Substitutions in a minibinder against a universal stress protein

The target is a universal stress protein from Yersiniaceae.

Target sequence: MGYRNVLVAVALSPDSQQLVNKAVSIVRPYNGKVSLITLTTEPEMYSSYAAPMLGDLRSVLQEEAQLFMEELAINADYPITDRSIVHGEFADSMAYVCQQQHIDLVICGNHSTRLMNKFSCSAAKLINTSTVDVLIVPL

Starting binder sequence: NNDAGLTPEQKREKIAAKRAALLTRLITAYIEEAKKHKNDGSEETKIILKDFEKLIISFGEAFLRQTN

Folding the sequences together gives this model.
Amino acid sequence: MGYRNVLVAVALSPDSQQLVNKAVSIVRPYNGKVSLITLTTEPEMYSSYAAPMLGDLRSVLQEEAQLFMEELAINADYPITDRSIVHGEFADSMAYVCQQQHIDLVICGNHSTRLMNKFSCSAAKLINTSTVDVLIVPL
Amino acid sequence: NNDAGLTPEQKREKIAAKRAALLTRLITAYIEEAKKHKNDGSEETKIILKDFEKLIISFGEAFLRQTN
Repeated sequence: MGYRNVLVAVALSPDSQQLVNKAVSIVRPYNGKVSLITLTTEPEMYSSYAAPMLGDLRSVLQEEAQLFMEELAINADYPITDRSIVHGEFADSMAYVCQQQHIDLVICGNHSTRLMNKFSCSAAKLINTSTVDVLIVPL
Repeated sequence: NNDAGLTPEQKREKIAAKRAALLTRLITAYIEEAKKHKNDGSEETKIILKDFEKLIISFGEAFLRQTN
């Protein structure tokens, strides 16, 4: 039996489509499910003066992430079951999604960005604490 | 935010308008704070300028990451 419930951790960049396409190729022979998750980050502020604009930035970034993930789903040659946007603590949120959706494989890219470092740390935590397999795809 | 019934192009247009408005606010706030810093040279205004620079950079990163 192959993987039935794959979660793809995507960055908001065009090469994330390759990760989605890989997930689809894995589940298609078994009519499995593909779900997407991403992290939106915000800069650390030293003062409270900019706080109102930080909230507005967060809102715009969330809307952009939603549109980007919708486009990933449209361009996938396969139905995408769920899409999640996480702010802040990614490892706990990823573990929660894996449990709730019965994820059996997590796919991450191997980009040297701050976001991909968070994905890699979260993946290592999953391997140590669950039965979820992790696949790192070079991009 | 749920934009049921909008096309992808209409959604992009709506987000682009919000981006333009936010960018204008950020640039305006940065210029005003830079004027204060030029006048008083304070560490407080210097820190606030750095925070606005971080926001402007974060604003731009959402689009530039697609080039990798």

All structures and outcomes here are computed predictions, and none has been tested by experiment.

Would K to G at position 54, with F to A at position 59, hurt the binder's grip on the target? No, it is predicted to improve it. In the binder's second helix, K54 lies against the target's P43, M45 and Y46 and hydrogen-bonds to its E44 backbone, while F59 rests on target L57. The small replacements only graze P43 and L57, though binder L55 gains contact with P43. These contacts do not readily explain the improvement. Both substitutions enter the parent sequence, on which new candidates are built.

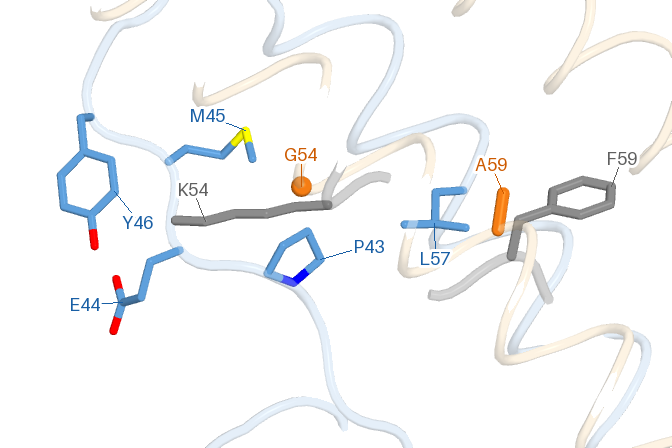
K to G at position 54 and F to A at position 59, old side chains gray and new orange, with target P43, M45, Y46 and L57 in blue. In every panel, a dashed line is a polar contact in that particular model; only those that persist from model to model count as bonds in the text.

Does S to A at position 58, with A to R at position 59, improve affinity? No, predicted affinity drops. Binder position 58 loses its contact with target P43, R59 forms a salt bridge with target E64, and the binder sits differently. A new charge pair need not pay for a rearranged interface, and the parent sequence stands.

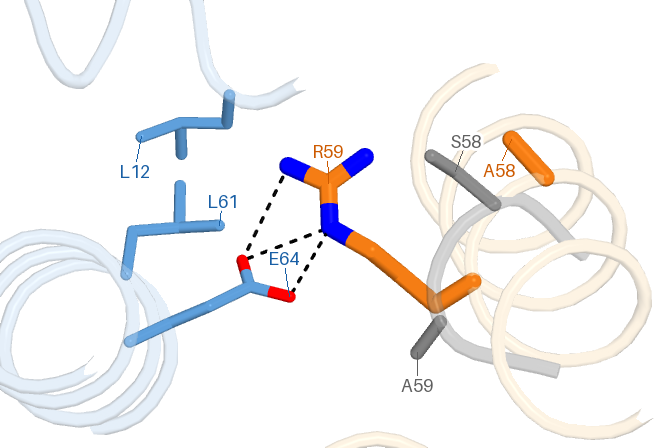
S to A at position 58 and A to R at position 59 near target L12, L61 and E64, with the old binder overlaid on the new pose.

Can L to A at position 26, with F to L at position 52, be regarded as beneficial? Yes, the predictions favor it. Binder A26 only brushes target M53, where leucine rested, and L52 keeps the target's Y49 and M53 while giving up A50. Binder L22 now reaches M53, and L55 and S58 reach target L57, though L55 leaves P43. Less bulk may let these neighbors settle in. Both substitutions carry forward, their separate contributions unknown.

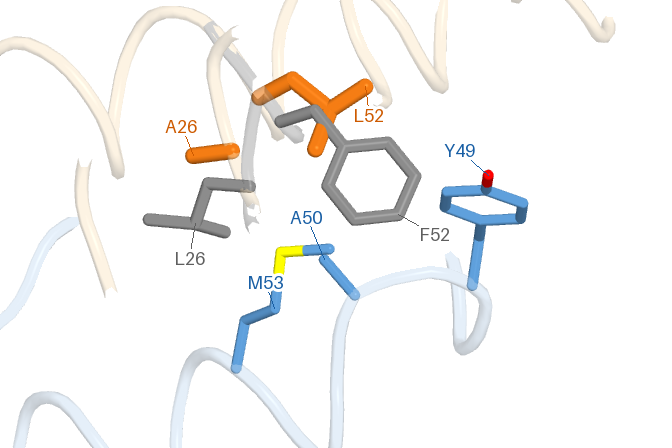
L to A at position 26 and F to L at position 52, beside target Y49, A50 and M53.

What does L to R at position 22, with L to K at position 55, do to affinity? It sharply reduces predicted affinity. Between them, the two leucines cover the target's M45, M53, L54, D56 and L57. The candidate cannot be placed reliably, so its contacts are unknown, but burying charges on this mostly oily surface is probably costly. Neither substitution is kept.

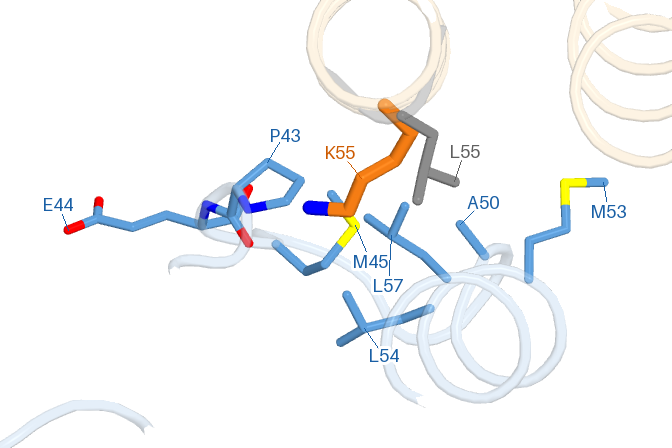
L to K at position 55, overlaid on the earlier pose, near target M45, M53, L54 and L57.

If G to S at position 54 and F to V at position 63 went into the binder, would the complex be more or less stable? About equally stable, by prediction. Serine meets target P43 more fully than glycine, while valine loses the phenylalanine's contact with target F68. Either these changes matter little or they cancel. The parent sequence stays.

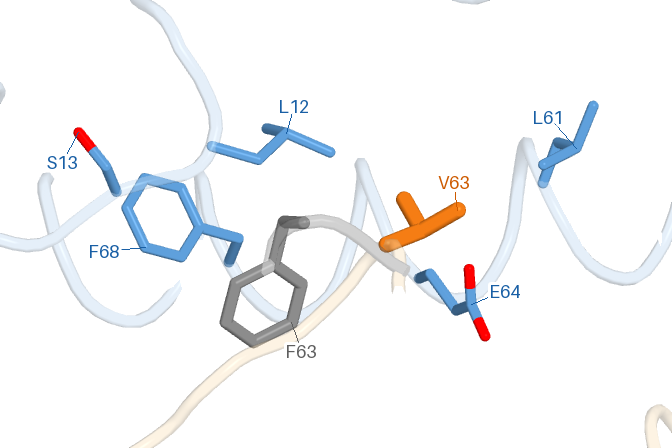
F to V at position 63, near target L61, E64 and F68.

How does P to W at position 8, with L to W at position 55, look for binding? Very poor: modelled binding deteriorates greatly. Binder W8 spreads over target L67, E70, E71 and I74, where proline made only glancing contact. W55 gains target P43 but loses L54, and binder L22 comes off target M53. The large ring may crowd a site that fits leucine, although W8 could share the blame. Both are discarded.

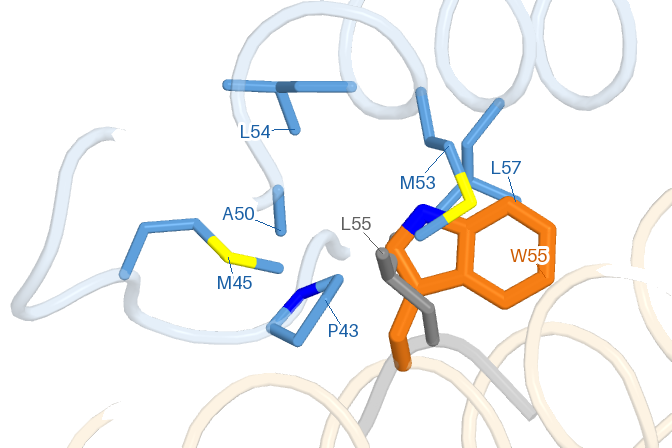
L to W at position 55, among target P43, M45, M53, L54 and L57.

Would R to H at position 25, with F to Y at position 63, hurt the binder's grip? No, binding is expected to hold steady. Histidine stays against target M53 but loses arginine's salt bridge to D56, and tyrosine lets go of target F68. That bridge appears dispensable, and the parent sequence is unchanged.

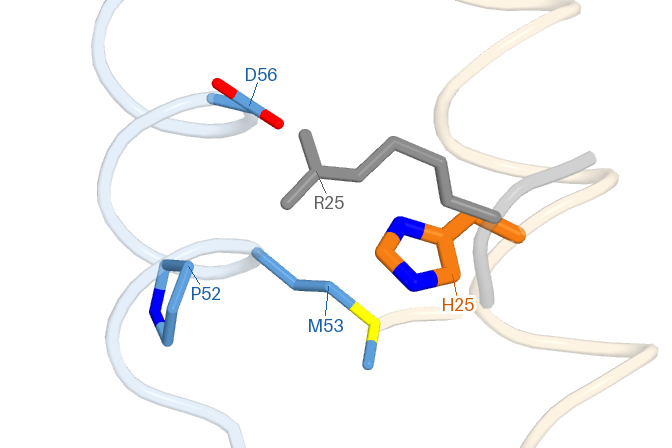
R to H at position 25, beside target P52, M53 and D56.

Does L to V at position 22, with D to Y at position 51, improve affinity? No, computed affinity drops steeply. Binder D51 hydrogen-bonds to the backbone of target Y46 and S47 and to the S47 side chain, a job suited to a compact carboxylate. In the candidate, the binder shifts: Y51 lies on target T41, E42 and P43, and position 22 trades target D56 and L57 for E63 and L67. Either substitution may have removed an anchor, and neither is retained.

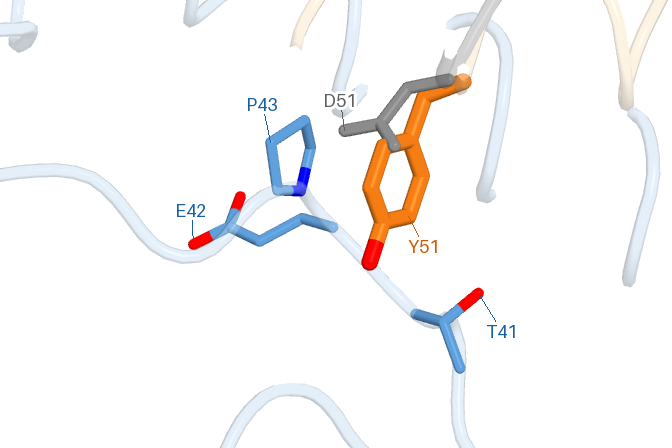
D to Y at position 51 near target T41, E42 and P43, with the old binder overlaid on the new pose.

Can R to Y at position 19 be regarded as beneficial for engaging the target? Yes, it is predicted to be. From the binder's first helix, arginine touches target V60 and pairs with E64. Tyrosine nestles against the target's L57, V60, L61 and E64, hydrogen-bonding to E64 and the backbone of V60 and L61. Binder R65 also gains target L12, and binder Q66 bonds to E64. An uncharged, largely hydrophobic side chain seems to suit this stretch of target helix better. Y19 joins the parent sequence.

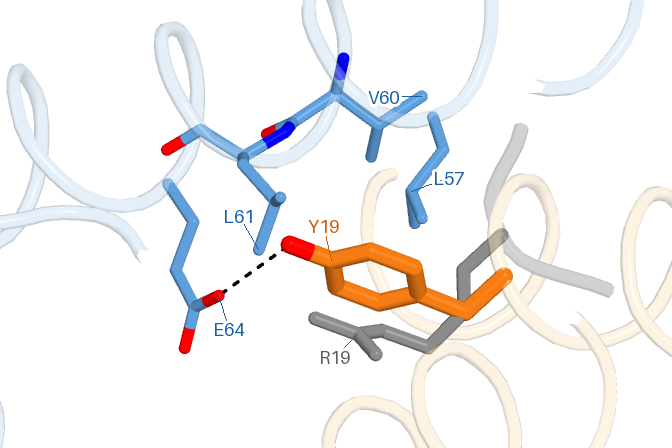
R to Y at position 19, with target L57, V60, L61 and E64.

What does G to K at position 54, with Q to A at position 66, do to affinity? It leaves predicted affinity alone. Lysine regains target P43 and the hydrogen bond to the E44 backbone, while alanine gives up the bond to target E64. Glycine at 54 therefore seems inessential, though the parent sequence keeps it, along with Q66.

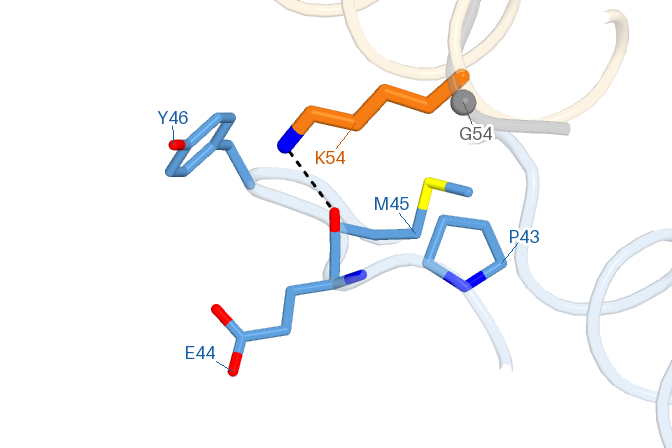
G to K at position 54, beside target P43, E44, M45 and Y46.

With Y to L at position 19 and K to I at position 35, would the complex be more or less stable? About equally stable, as modelled. Leucine keeps only target V60 and makes none of tyrosine's hydrogen bonds, while position 35 has no lasting contact either way. Hydrophobic character at 19 may matter more than those bonds, although gains elsewhere, such as binder K11 pairing with target E70, could compensate. The parent sequence stands.

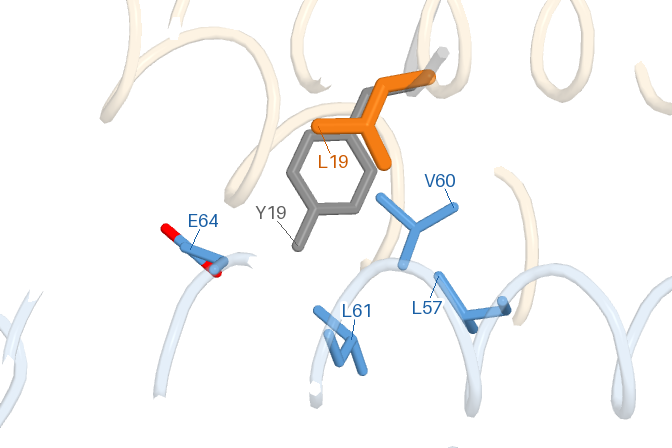
Y to L at position 19, with target L57, V60, L61 and E64.

How does P to H at position 8 look for binding? Unremarkable, with predicted binding unchanged. Histidine rests on target L67 and E71, which proline only skims. Extra contact here seems to buy little, and proline stays.

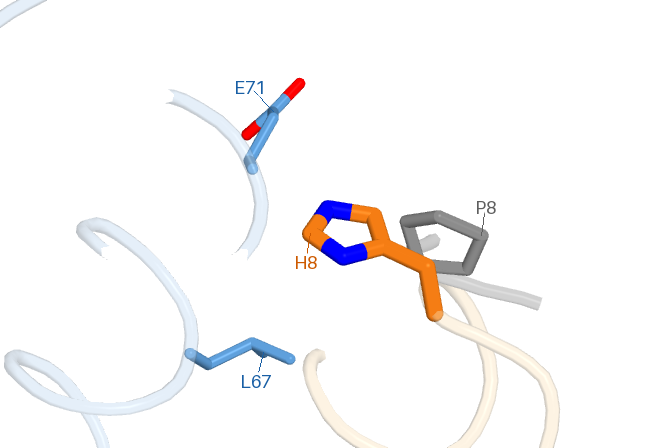
P to H at position 8, beside target L67 and E71.

Would I to R at position 15, with G to V at position 54, hurt the binder's grip? Yes, it is expected to weaken binding. Binder I15 lies across target E63, E64 and L67, whereas arginine touches V60 and E64 without forming a salt bridge. V54 gains target P43 and M45, while binder S58 loses P43. Isoleucine may fit the nonpolar stems of those glutamates better, but its role is not isolated. Both substitutions are dropped.

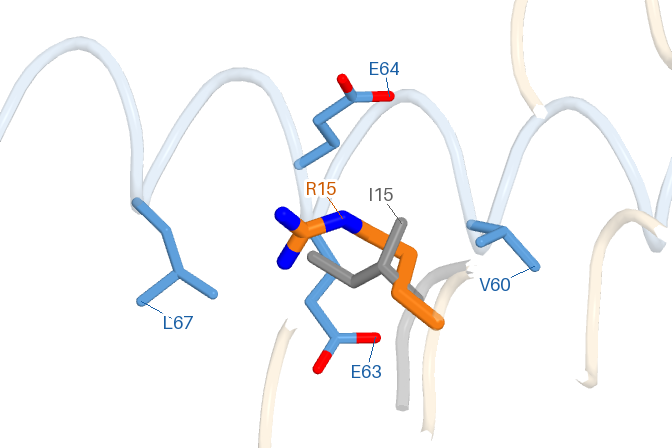
I to R at position 15, near target V60, E63, E64 and L67.

Does I to N at position 15, with D to W at position 51, improve affinity? No, predicted affinity falls. Asparagine abandons isoleucine's partners and touches only target V60. Tryptophan lies on target M45 and A50 but loses aspartate's hydrogen bonds to Y46 and S47. Either loss could account for the decline, and the parent sequence remains.

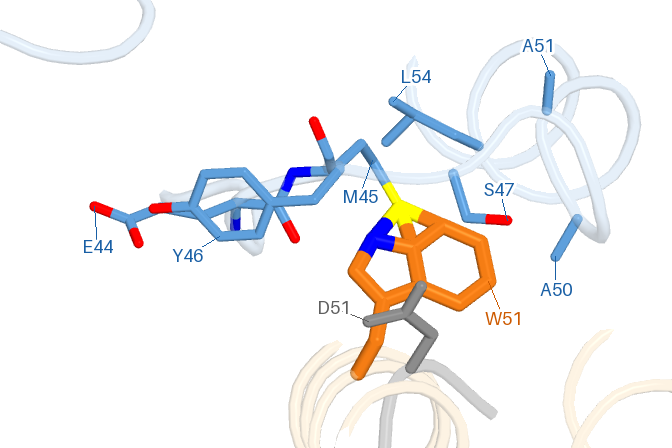
D to W at position 51, near target M45, Y46, S47 and A50.

Can G to D at position 54 be regarded as beneficial? No, it is computed to be inconsequential. Aspartate leans on target P43, which glycine hardly reaches. Made alone, this substitution is good evidence that the position is tolerant. Glycine is retained.

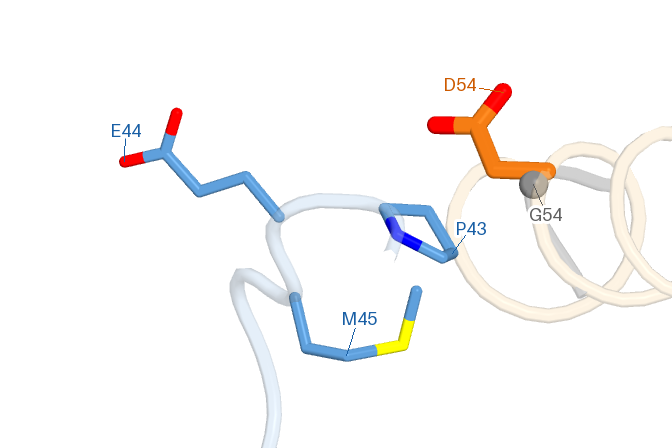
G to D at position 54, beside target P43, E44 and M45.

What does P to L at position 8, with K to I at position 50, do to affinity? It leaves modelled affinity where it was. Leucine adds contact with target L67 and E71, and isoleucine rests on target Y46 as lysine does, suggesting that this contact needs no charge. Neither is adopted.

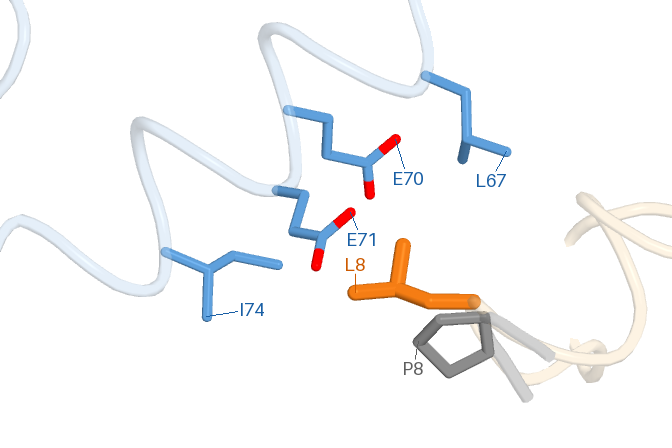
P to L at position 8, near target L67, E70, E71 and I74.

If K to V at position 11 and R to Y at position 65 went in, would the complex be more or less stable? Less stable, by prediction. Valine keeps lysine's contact with target L67. Binder R65 lies on target L12 and forms a salt bridge with E64, whereas tyrosine offers only a hydrogen bond to the L12 backbone. That exchange is a plausible cause, though valine may contribute. The candidate is set aside.

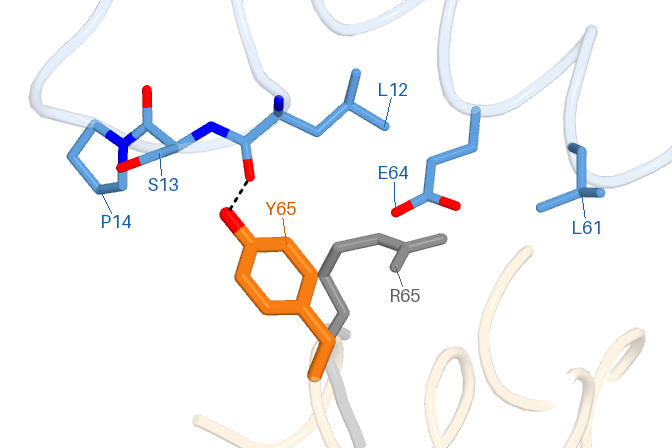
R to Y at position 65, near target L12, L61 and E64.

The best design overall carries Y19, A26, L52, G54 and A59, and is predicted to bind far better than the starting binder.

Its sequence: NNDAGLTPEQKREKIAAKYAALLTRAITAYIEEAKKHKNDGSEETKIILKDLEGLIISAGEAFLRQTN

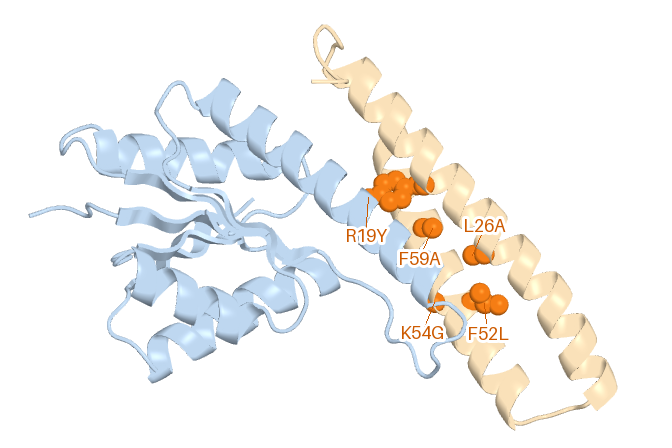
The whole final complex, target pale blue and binder pale orange, with side chains that differ from the start as orange spheres.

What, then, does this target want from a binder? The predictions favor moderately sized hydrophobic side chains, here leucines at binder positions 22, 52 and 55, over the target's M45, Y49, M53, L54 and L57. They favor tyrosine over arginine at 19, with leucine apparently serving about as well, and isoleucine at 15. For polar contacts, they favor aspartate at 51 against the target's Y46 and S47 loop, and probably arginine at 65 beside its L12 and E64.

Binder positions 8, 25, 50, 54 and 63 tolerate at least some substitutions. The things to avoid appear to be charge at 22 or 55, a bulky ring at 51 or 55, and polar or charged side chains at 15, though each of these warnings rests on substitutions made in pairs.